# Reading an antibody interface on a ferredoxin-like subunit

An arginine on a loop of the target, flanked by a serine and an aspartate, was the landmark of this site. The antibody's light chain gathered around that loop, while its heavy chain covered a nearby helix. The target was the ferredoxin-like 4Fe-4S delta subunit of a bacterial 2-oxoglutarate/2-oxoacid ferredoxin oxidoreductase.

Target sequence: MGKPKLKQHHINRDWCKGCGICVEFCPKNVLELDSRDKVTAVRPQDCICCKLCELRCPDLAIEIEIEE

Starting antibody Fv: VH: EVQLLESGGGLVQPGGSLRLSCAASGFTYDIARISWVRQAPGKGLEWVSSIRLITGITYYADSVKGRFTISRDNSKNTLYLQMNSLRAEDTAVYYCARTLYNYGVRTNAFDVWGQGTTVTVSS VL: QAVLTQPASLSASPGASASLTCTLRSGFNVDDNYIYWYQQKPGSPPQYLLRYLEDSKKQQGSGVPSRFSGSKDASANAGILLISGLQSEDEADYYCMIRQHSVRVFGGGTKLTVL

A model of the two together, with the target as the first chain:
Amino acid sequence: MGKPKLKQHHINRDWCKGCGICVEFCPKNVLELDSRDKVTAVRPQDCICCKLCELRCPDLAIEIEIEE
Amino acid sequence: EVQLLESGGGLVQPGGSLRLSCAASGFTYDIARISWVRQAPGKGLEWVSSIRLITGITYYADSVKGRFTISRDNSKNTLYLQMNSLRAEDTAVYYCARTLYNYGVRTNAFDVWGQGTTVTVSS
Amino acid sequence: QAVLTQPASLSASPGASASLTCTLRSGFNVDDNYIYWYQQKPGSPPQYLLRYLEDSKKQQGSGVPSRFSGSKDASANAGILLISGLQSEDEADYYCMIRQHSVRVFGGGTKLTVL
């Protein structure tokens, strides 16, 4: 049984308020806040498609797209 | 009230090892990061290492990578900095510090600091 | 080459204002970075003062008087800590900091003397 594979993160920088919840809960250290406190995917190749980031974002600023 | 207290400093020879402790109290949530920041005598501040309390993911400055290890005990009340292969330039006061994560607002600043513990690396 | 440069010392009179600068190295843009400021008195750990990105995105540390404020001089690629109404207890070392992802870099510090 193959694991789901990430296509990309969709990040709306305007909606992101920089709370860092998605960063702190990411189990594979895929996400970080940049120097303006906006979330970015710095290691997308390590994503396990757990969806914690999109489920926990209070600003609806991040979601993931999974390859079939 | 959040409080941090460092211990375990002392005199050690070059190439030696030392383990620092940071006792944390007043934490009711695990979304904080704890960091070690050092200050050599008469010098400025240098970030050394951080650990995310939720996931245990760790970060290190290039100057200590491979030599220092930050960790947390199972109780989550004490953090450690294991320092191996110590050098004279590691001589400093070592502070533990917290990054505040308030729900909805995150500053990324070191807002709580311990009093520091002194490490001297000298033959 | 240091990422953040601060003058080593600065003197100012009680009641006056002091303007402490934190200049970013070429390759870093002050407009893209929160500048964090810390105060350290002799024998004590640092204390967080404030951070500043722009007027609409700034944060004062808990209990930090409003006479401490942040700003920037974009033409000099520098963050600025302004201390107005200087008091004798403001005599301290002041450090700036920036954050690049999970890495934090401090300036060398400025010793402020109030005389």
């Amino acid at each position: 049984m193959g694991k789901p594979k990430l296509k990309q993160h969709h990040i709306n920088r305007d909606w992101c308020k920089g709370c860092g919840i998605c960063v702190e809960f990411c189990p594979k250290n895929v996400l970080e806040l940049d120097s303006r406190d906006k979330v970015t995917a710095v290691r997308p190749q390590d994503c396990i498609c757990c969806k914690l980031c999109e489920l926990r974002c209070p600003d609806l600023a991040i979601e993931i797209e999974i390859e079939e | 009230e959040v409080q941090l207290l460092e211990s375990g400093g002392g005199l050690v020879q070059p190439g030696g090892s030392l383990r620092l402790s940071c006792a944390a109290s007043g934490f009711t949530y695990d979304i904080a990061r704890i960091s070690w920041v050092r200050q050599a005598p008469g010098k400025g501040l240098e970030w050394v290492s951080s650990i995310r309390l939720i996931t245990g993911i760790t970060y290190y400055a290039d100057s200590v990578k491979g030599r220092f290890t930050i960790s947390r005990d199972n109780s989550k009340n004490t953090l450690y900095l294991q320092m191996n292969s110590l050098r004279a330039e590691d001589t400093a006061v070592y502070y533990c510090a917290r990054t505040l994560y308030n729900y909805g607002v995150r500053t990324n600043a070191f807002d709580v600091w311990g009093q520091g513990t002194t490490v001297t690396v000298s033959s | 080459q240091a990422v953040l440069t601060q003058p080593a010392s600065l003197s100012a009179s009680p009641g006056a204002s002091a303007s402490l600068t934190c200049t970013l190295r070429s390759g870093f843009n002050v407009d893209d970075n929160y500048i964090y400021w810390y105060q350290q008195k002799p024998g004590s750990p640092p204390q967080y003062l404030l951070r500043y990105l722009e007027d609409s995105k700034k944060q004062q540390g808990s209990g930090v008087p409003s006479r401490f404020s942040g700003s920037k001089d974009a033409s000099a690629n520098a963050g600025i800590l302004l201390i107005s109404g200087l008091q004798s207890e403001d005599e301290a070392d002041y450090y700036c900091m920036i954050r690049q992802h999970s890495v934090r870099v401090f300036g060398g510090g400025t010793k402020l003397t109030v005389l």

All structures and binding outcomes here were predicted by computer rather than measured. Numbering ran sequentially along each chain, and each design was compared with the incumbent, the best design up to that point.

## The light chain against the target's strand and loop

The predicted consequence of light-chain H101L, in CDR-L3, was strengthened binding. Histidine had rested against target Glu32, and leucine kept that contact while also reaching target Val42. A nonpolar side chain probably suited the valine's hydrophobic surface better. This design became the incumbent.

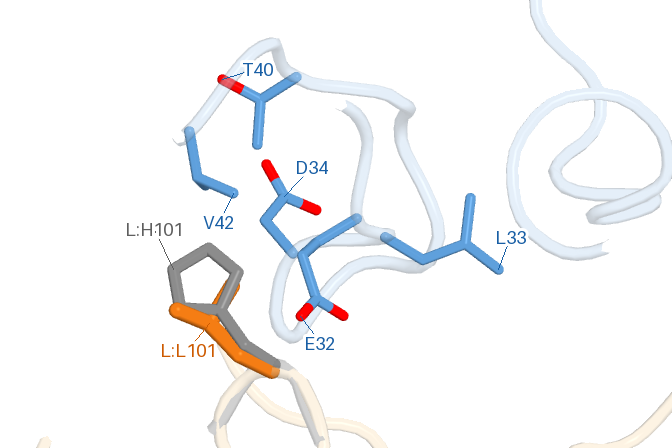
Light-chain H101L near target Glu32 and Val42, with the old side chain gray, the new one orange and target residues blue. In every panel, a dashed line is a polar contact in that particular model; the text follows the consensus of the predictions, so the two can differ.

Per the model, light-chain D32P, in CDR-L1, probably impaired recognition of the target. Proline kept the backbone hydrogen bond to target Ser35 and leaned on target Arg36, but neighbouring light-chain Asp31 lost its backbone bond to that arginine. Proline's ring restricts the main chain and may have strained the loop. Aspartate stayed.

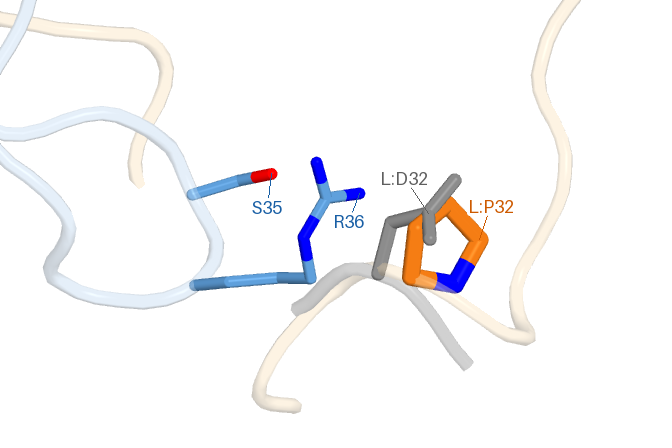
Light-chain D32P beside target Ser35 and Arg36.

For light-chain R99Q, in CDR-L3, the computed outcome was a binder likely looser than the incumbent. Arginine had formed a salt bridge with target Asp37, lain against Leu33 and hydrogen-bonded to the backbone of Leu33 and Asp34. Glutamine, shorter and neutral, kept only the Leu33 bond. A new salt bridge between heavy-chain Arg52 and target Glu32 apparently could not compensate, and the mutation was dropped.

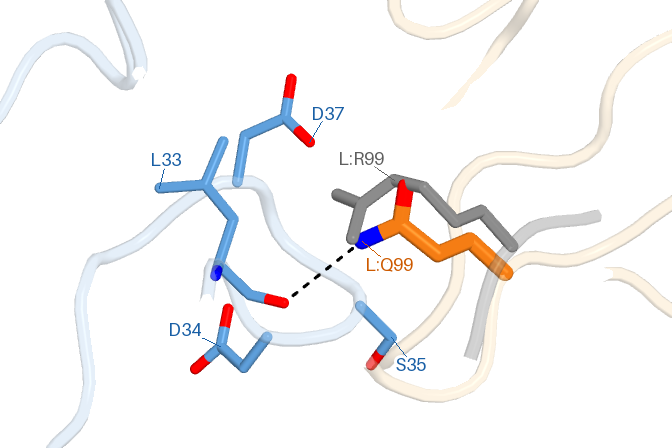
Light-chain R99Q with target Leu33, Asp34 and Asp37.

## CDR-H3 at the cysteine loop

The heavy-chain N102G variant was predicted to bind the target better. Asparagine had made no lasting contact, whereas glycine formed a backbone-to-backbone hydrogen bond with target Cys19. Elsewhere in the heavy chain, Tyr103 met target Pro58, Thr55 met target Phe25, and Arg52 gained a salt bridge with target Glu24. Glycine's conformational freedom may have let CDR-H3 settle closer. The mutation joined light-chain H101L in the incumbent.

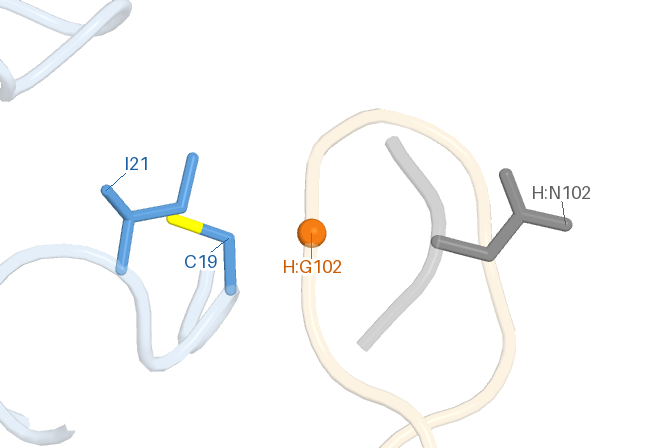
Heavy-chain N102G near target Cys19 and Ile21.

## CDR-L1 along the arginine loop

Light-chain Y34W had the modelled consequence of preserving binding. Like tyrosine, tryptophan lay against target Arg36 and Asp37 and paired its backbone with that of target Ser35. It added a hydrogen bond to the Arg36 backbone, and heavy-chain Tyr101 reached target Gly20, yet these additions brought no clear advantage. The incumbent stood.

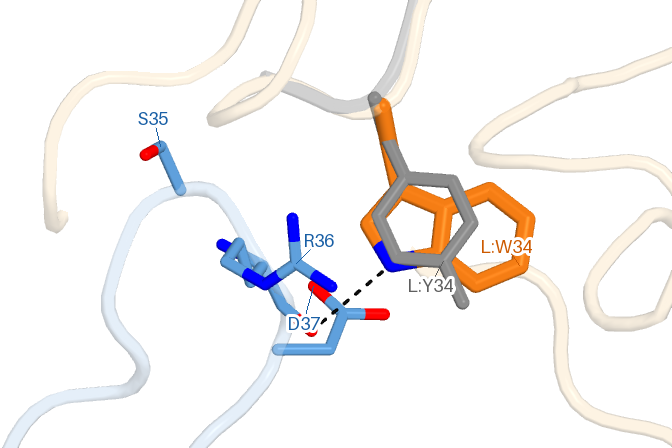
Light-chain Y34W against target Ser35, Arg36 and Asp37.

According to the model, light-chain Y34N probably left recognition intact. Asparagine gave up the ring's packing but hydrogen-bonded to target Asp37 and the Ser35 backbone, and heavy-chain Tyr101 again met target Gly20. Tyrosine, tryptophan and asparagine all kept the main-chain pairing with Ser35, which may have mattered more than the side chain. Tyrosine was retained.

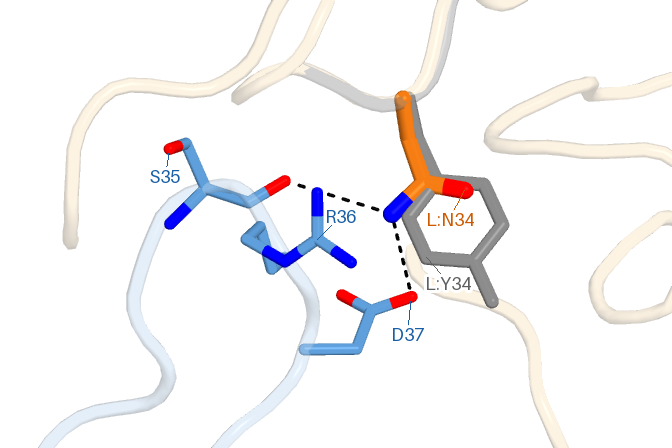
Light-chain Y34N against target Ser35, Arg36 and Asp37.

Light-chain D31L gave a binder predicted to be on par with the incumbent. This position bonded to target Arg36 through its own backbone, which leucine did too, so the acidic side chain seemed dispensable. The mutation was not carried forward.

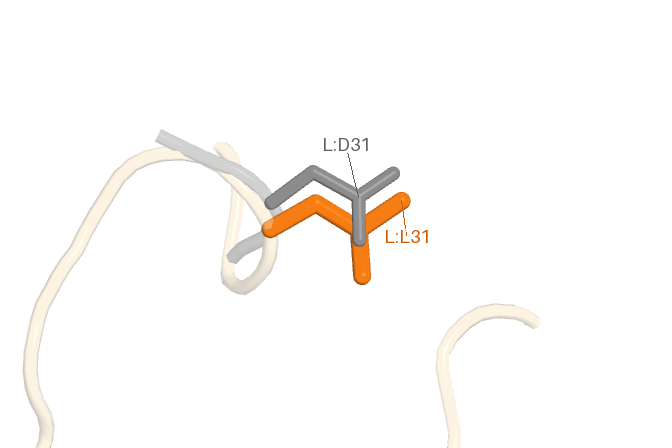
Light-chain D31L, with no target residue near enough to be drawn.

The light-chain D32Q variant was expected to bind about as well as the incumbent. Glutamine lost the salt bridge that aspartate made with target Arg36 in this incumbent, but kept the backbone bond to target Ser35. Proline's earlier penalty therefore more plausibly came from backbone geometry than from lost charge. Aspartate again remained.

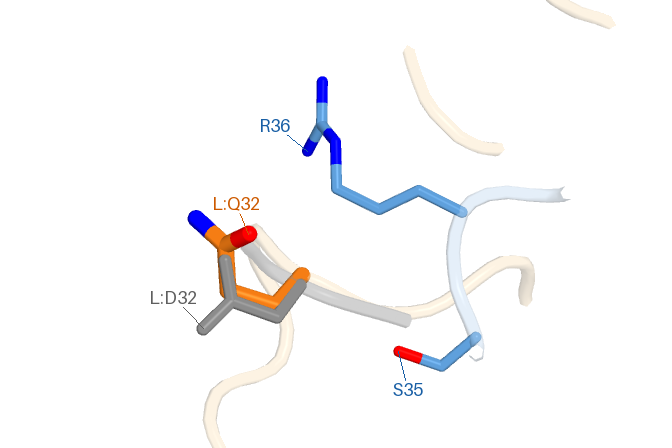
Light-chain D32Q beside target Ser35 and Arg36.

## The helix and its neighbouring strand

Weakened binding was the predicted consequence of heavy-chain R33F, in CDR-H1. Arginine had lain along target Glu24 and formed a salt bridge with it, whereas phenylalanine only grazed it. Heavy-chain Arg52 also lost its hold on target Val23 and Asn29, although light-chain Ser102 gained a backbone bond to target Glu32. An uncharged ring was probably a poor partner for the Glu24 carboxylate and may have unsettled its neighbours. Arginine was kept.

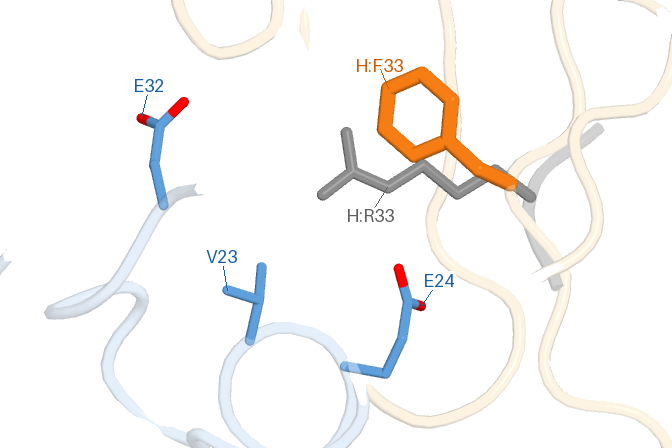
Heavy-chain R33F with target Val23, Glu24 and Glu32.

Per the model, light-chain S102H, in CDR-L3, probably left recognition unchanged. Serine's hydrogen bond to target Glu32 gave way to a faint contact from histidine. That bond seemed to contribute little, as can happen when water offers an alternative partner. The incumbent was unchanged.

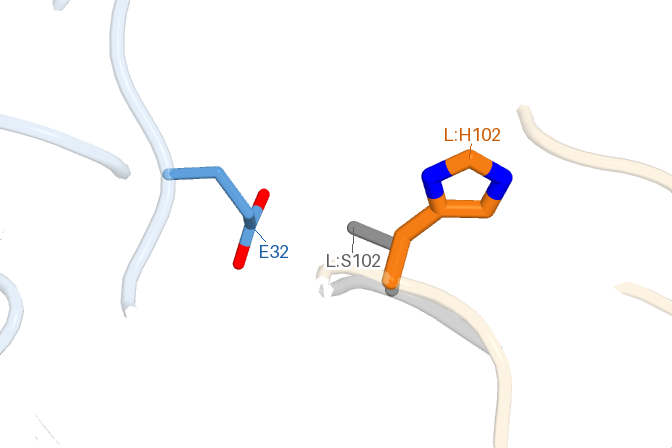
Light-chain S102H near target Glu32.

For heavy-chain I54V, in CDR-H2, the computed outcome was a binder likely level with the incumbent. Valine, one carbon smaller, still sat against target Phe25. Either branched hydrophobic side chain appeared sufficient for that ring, and isoleucine stayed.

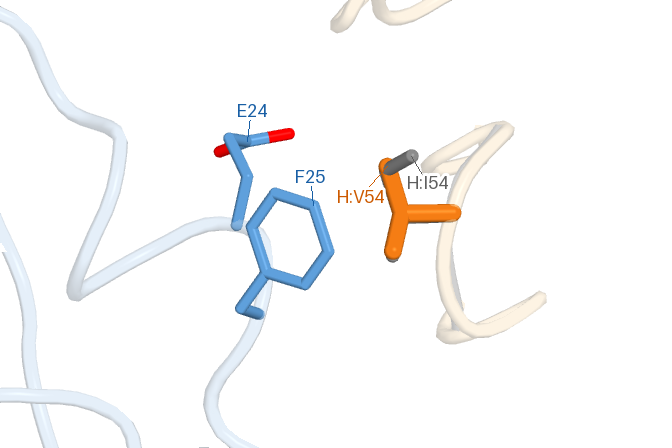
Heavy-chain I54V beside target Glu24 and Phe25.

## Around the cysteine loop and the edges of the site

The heavy-chain R106N variant, altered in CDR-H3, was predicted to bind better. Arginine had no stable target contact in the incumbent, while asparagine hydrogen-bonded to the backbone of target Gly18 and nestled against Cys19. In addition, heavy-chain Tyr101 met target Gly20, heavy-chain Tyr103 bonded to target Asp59, and light-chain Asn33 touched target Ser35. The gain could have reflected these contacts or the removal of a long, charged side chain. This design became the incumbent.

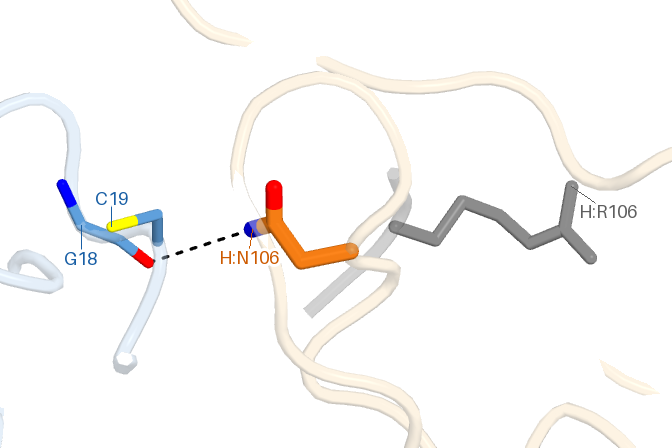
Heavy-chain R106N next to target Gly18 and Cys19.

The modelled consequence of light-chain K57W, in CDR-L2, was preserved binding. Lysine had sat near the positive charges of target Arg36 and Lys38, whereas tryptophan rested on target Lys17. Heavy-chain Arg52 gained a bond to the target's Leu31 backbone and light-chain Leu101 reached target Asp34, but light-chain Arg99 let go of target Leu33. Gains and losses may have cancelled, and the mutation was set aside.

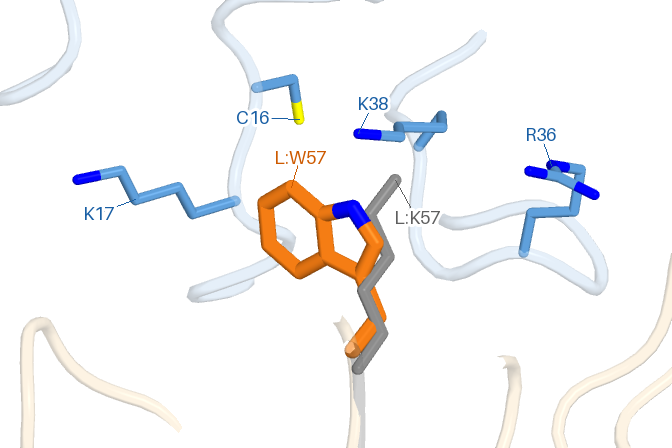
Light-chain K57W among target Lys17, Arg36 and Lys38.

In the model, heavy-chain N106G probably left recognition intact. Glycine lost asparagine's contacts with target Gly18 and Cys19, and light-chain Asn33 parted from target Ser35. Those contacts thus did not explain the earlier gain at this position, and removing arginine was the likelier cause. Asparagine remained.

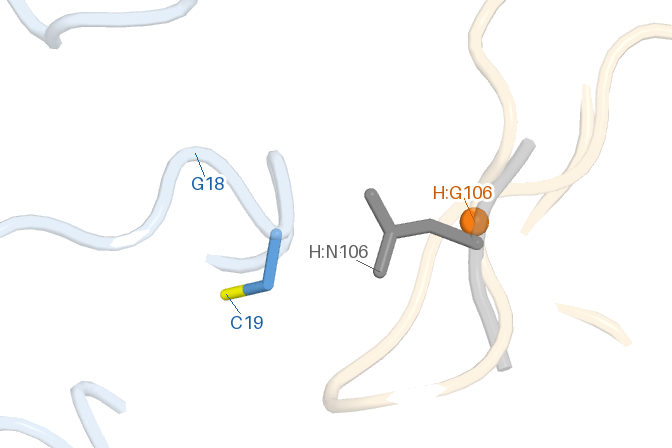
Heavy-chain N106G next to target Gly18 and Cys19.

Light-chain S102R yielded a binder computed to be roughly equal to the incumbent. Arginine gave up serine's hydrogen bond and only brushed target Asn29 and Glu32, forming no salt bridge. Light-chain Leu101 gained contact with target Asp34, while light-chain Arg99 lost its packing against target Leu33. Merely placing a positive charge near an acid seemed insufficient, and serine was kept.

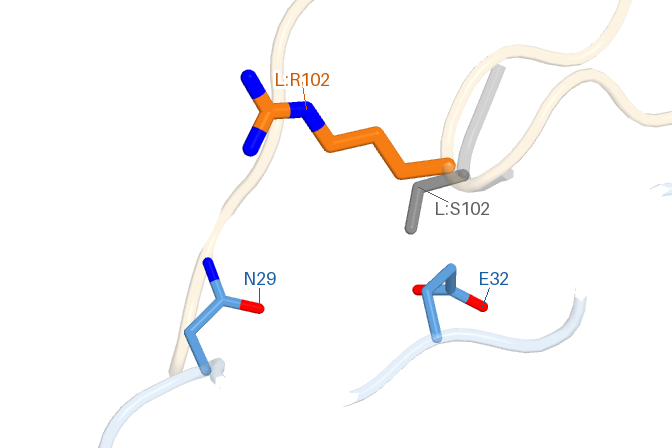
Light-chain S102R near target Asn29 and Glu32.

## The interface as a whole

The best design combined light-chain H101L with heavy-chain N102G and R106N. It was predicted to bind far better than the start, with a confidently modelled interface.

Final antibody Fv: VH: EVQLLESGGGLVQPGGSLRLSCAASGFTYDIARISWVRQAPGKGLEWVSSIRLITGITYYADSVKGRFTISRDNSKNTLYLQMNSLRAEDTAVYYCARTLYGYGVNTNAFDVWGQGTTVTVSS VL: QAVLTQPASLSASPGASASLTCTLRSGFNVDDNYIYWYQQKPGSPPQYLLRYLEDSKKQQGSGVPSRFSGSKDASANAGILLISGLQSEDEADYYCMIRQLSVRVFGGGTKLTVL

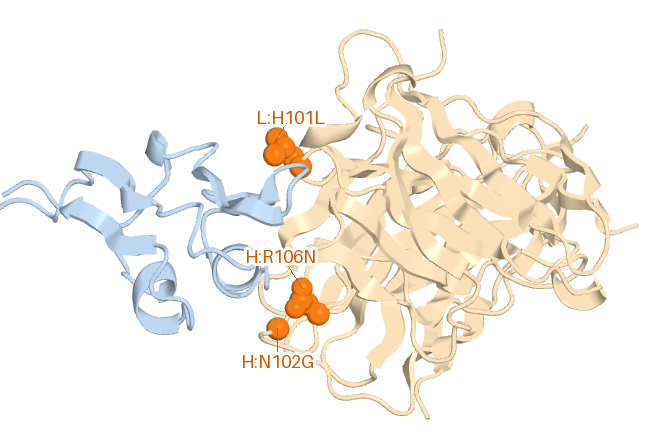
The whole final complex, with the target pale blue, the binder pale orange and side chains that differ from the start shown as orange spheres.

The predictions favored arginines facing the target's acids, with heavy-chain Arg33 at Glu24 and light-chain Arg99 at Asp37. They preferred leucine at light-chain 101 beside target Val42, glycine at heavy-chain 102 against the target's Cys19 backbone, and a small, neutral residue at heavy-chain 106. Either isoleucine or valine served at heavy-chain 54 against target Phe25.

Along the target's Ser35 and Arg36, the models appeared to value CDR-L1's backbone bonds above its particular side chains, and light-chain positions 57 and 102 also tolerated change. They disfavored proline at light-chain 32, arginine at heavy-chain 106, and the neutral replacements tried for either anchoring arginine.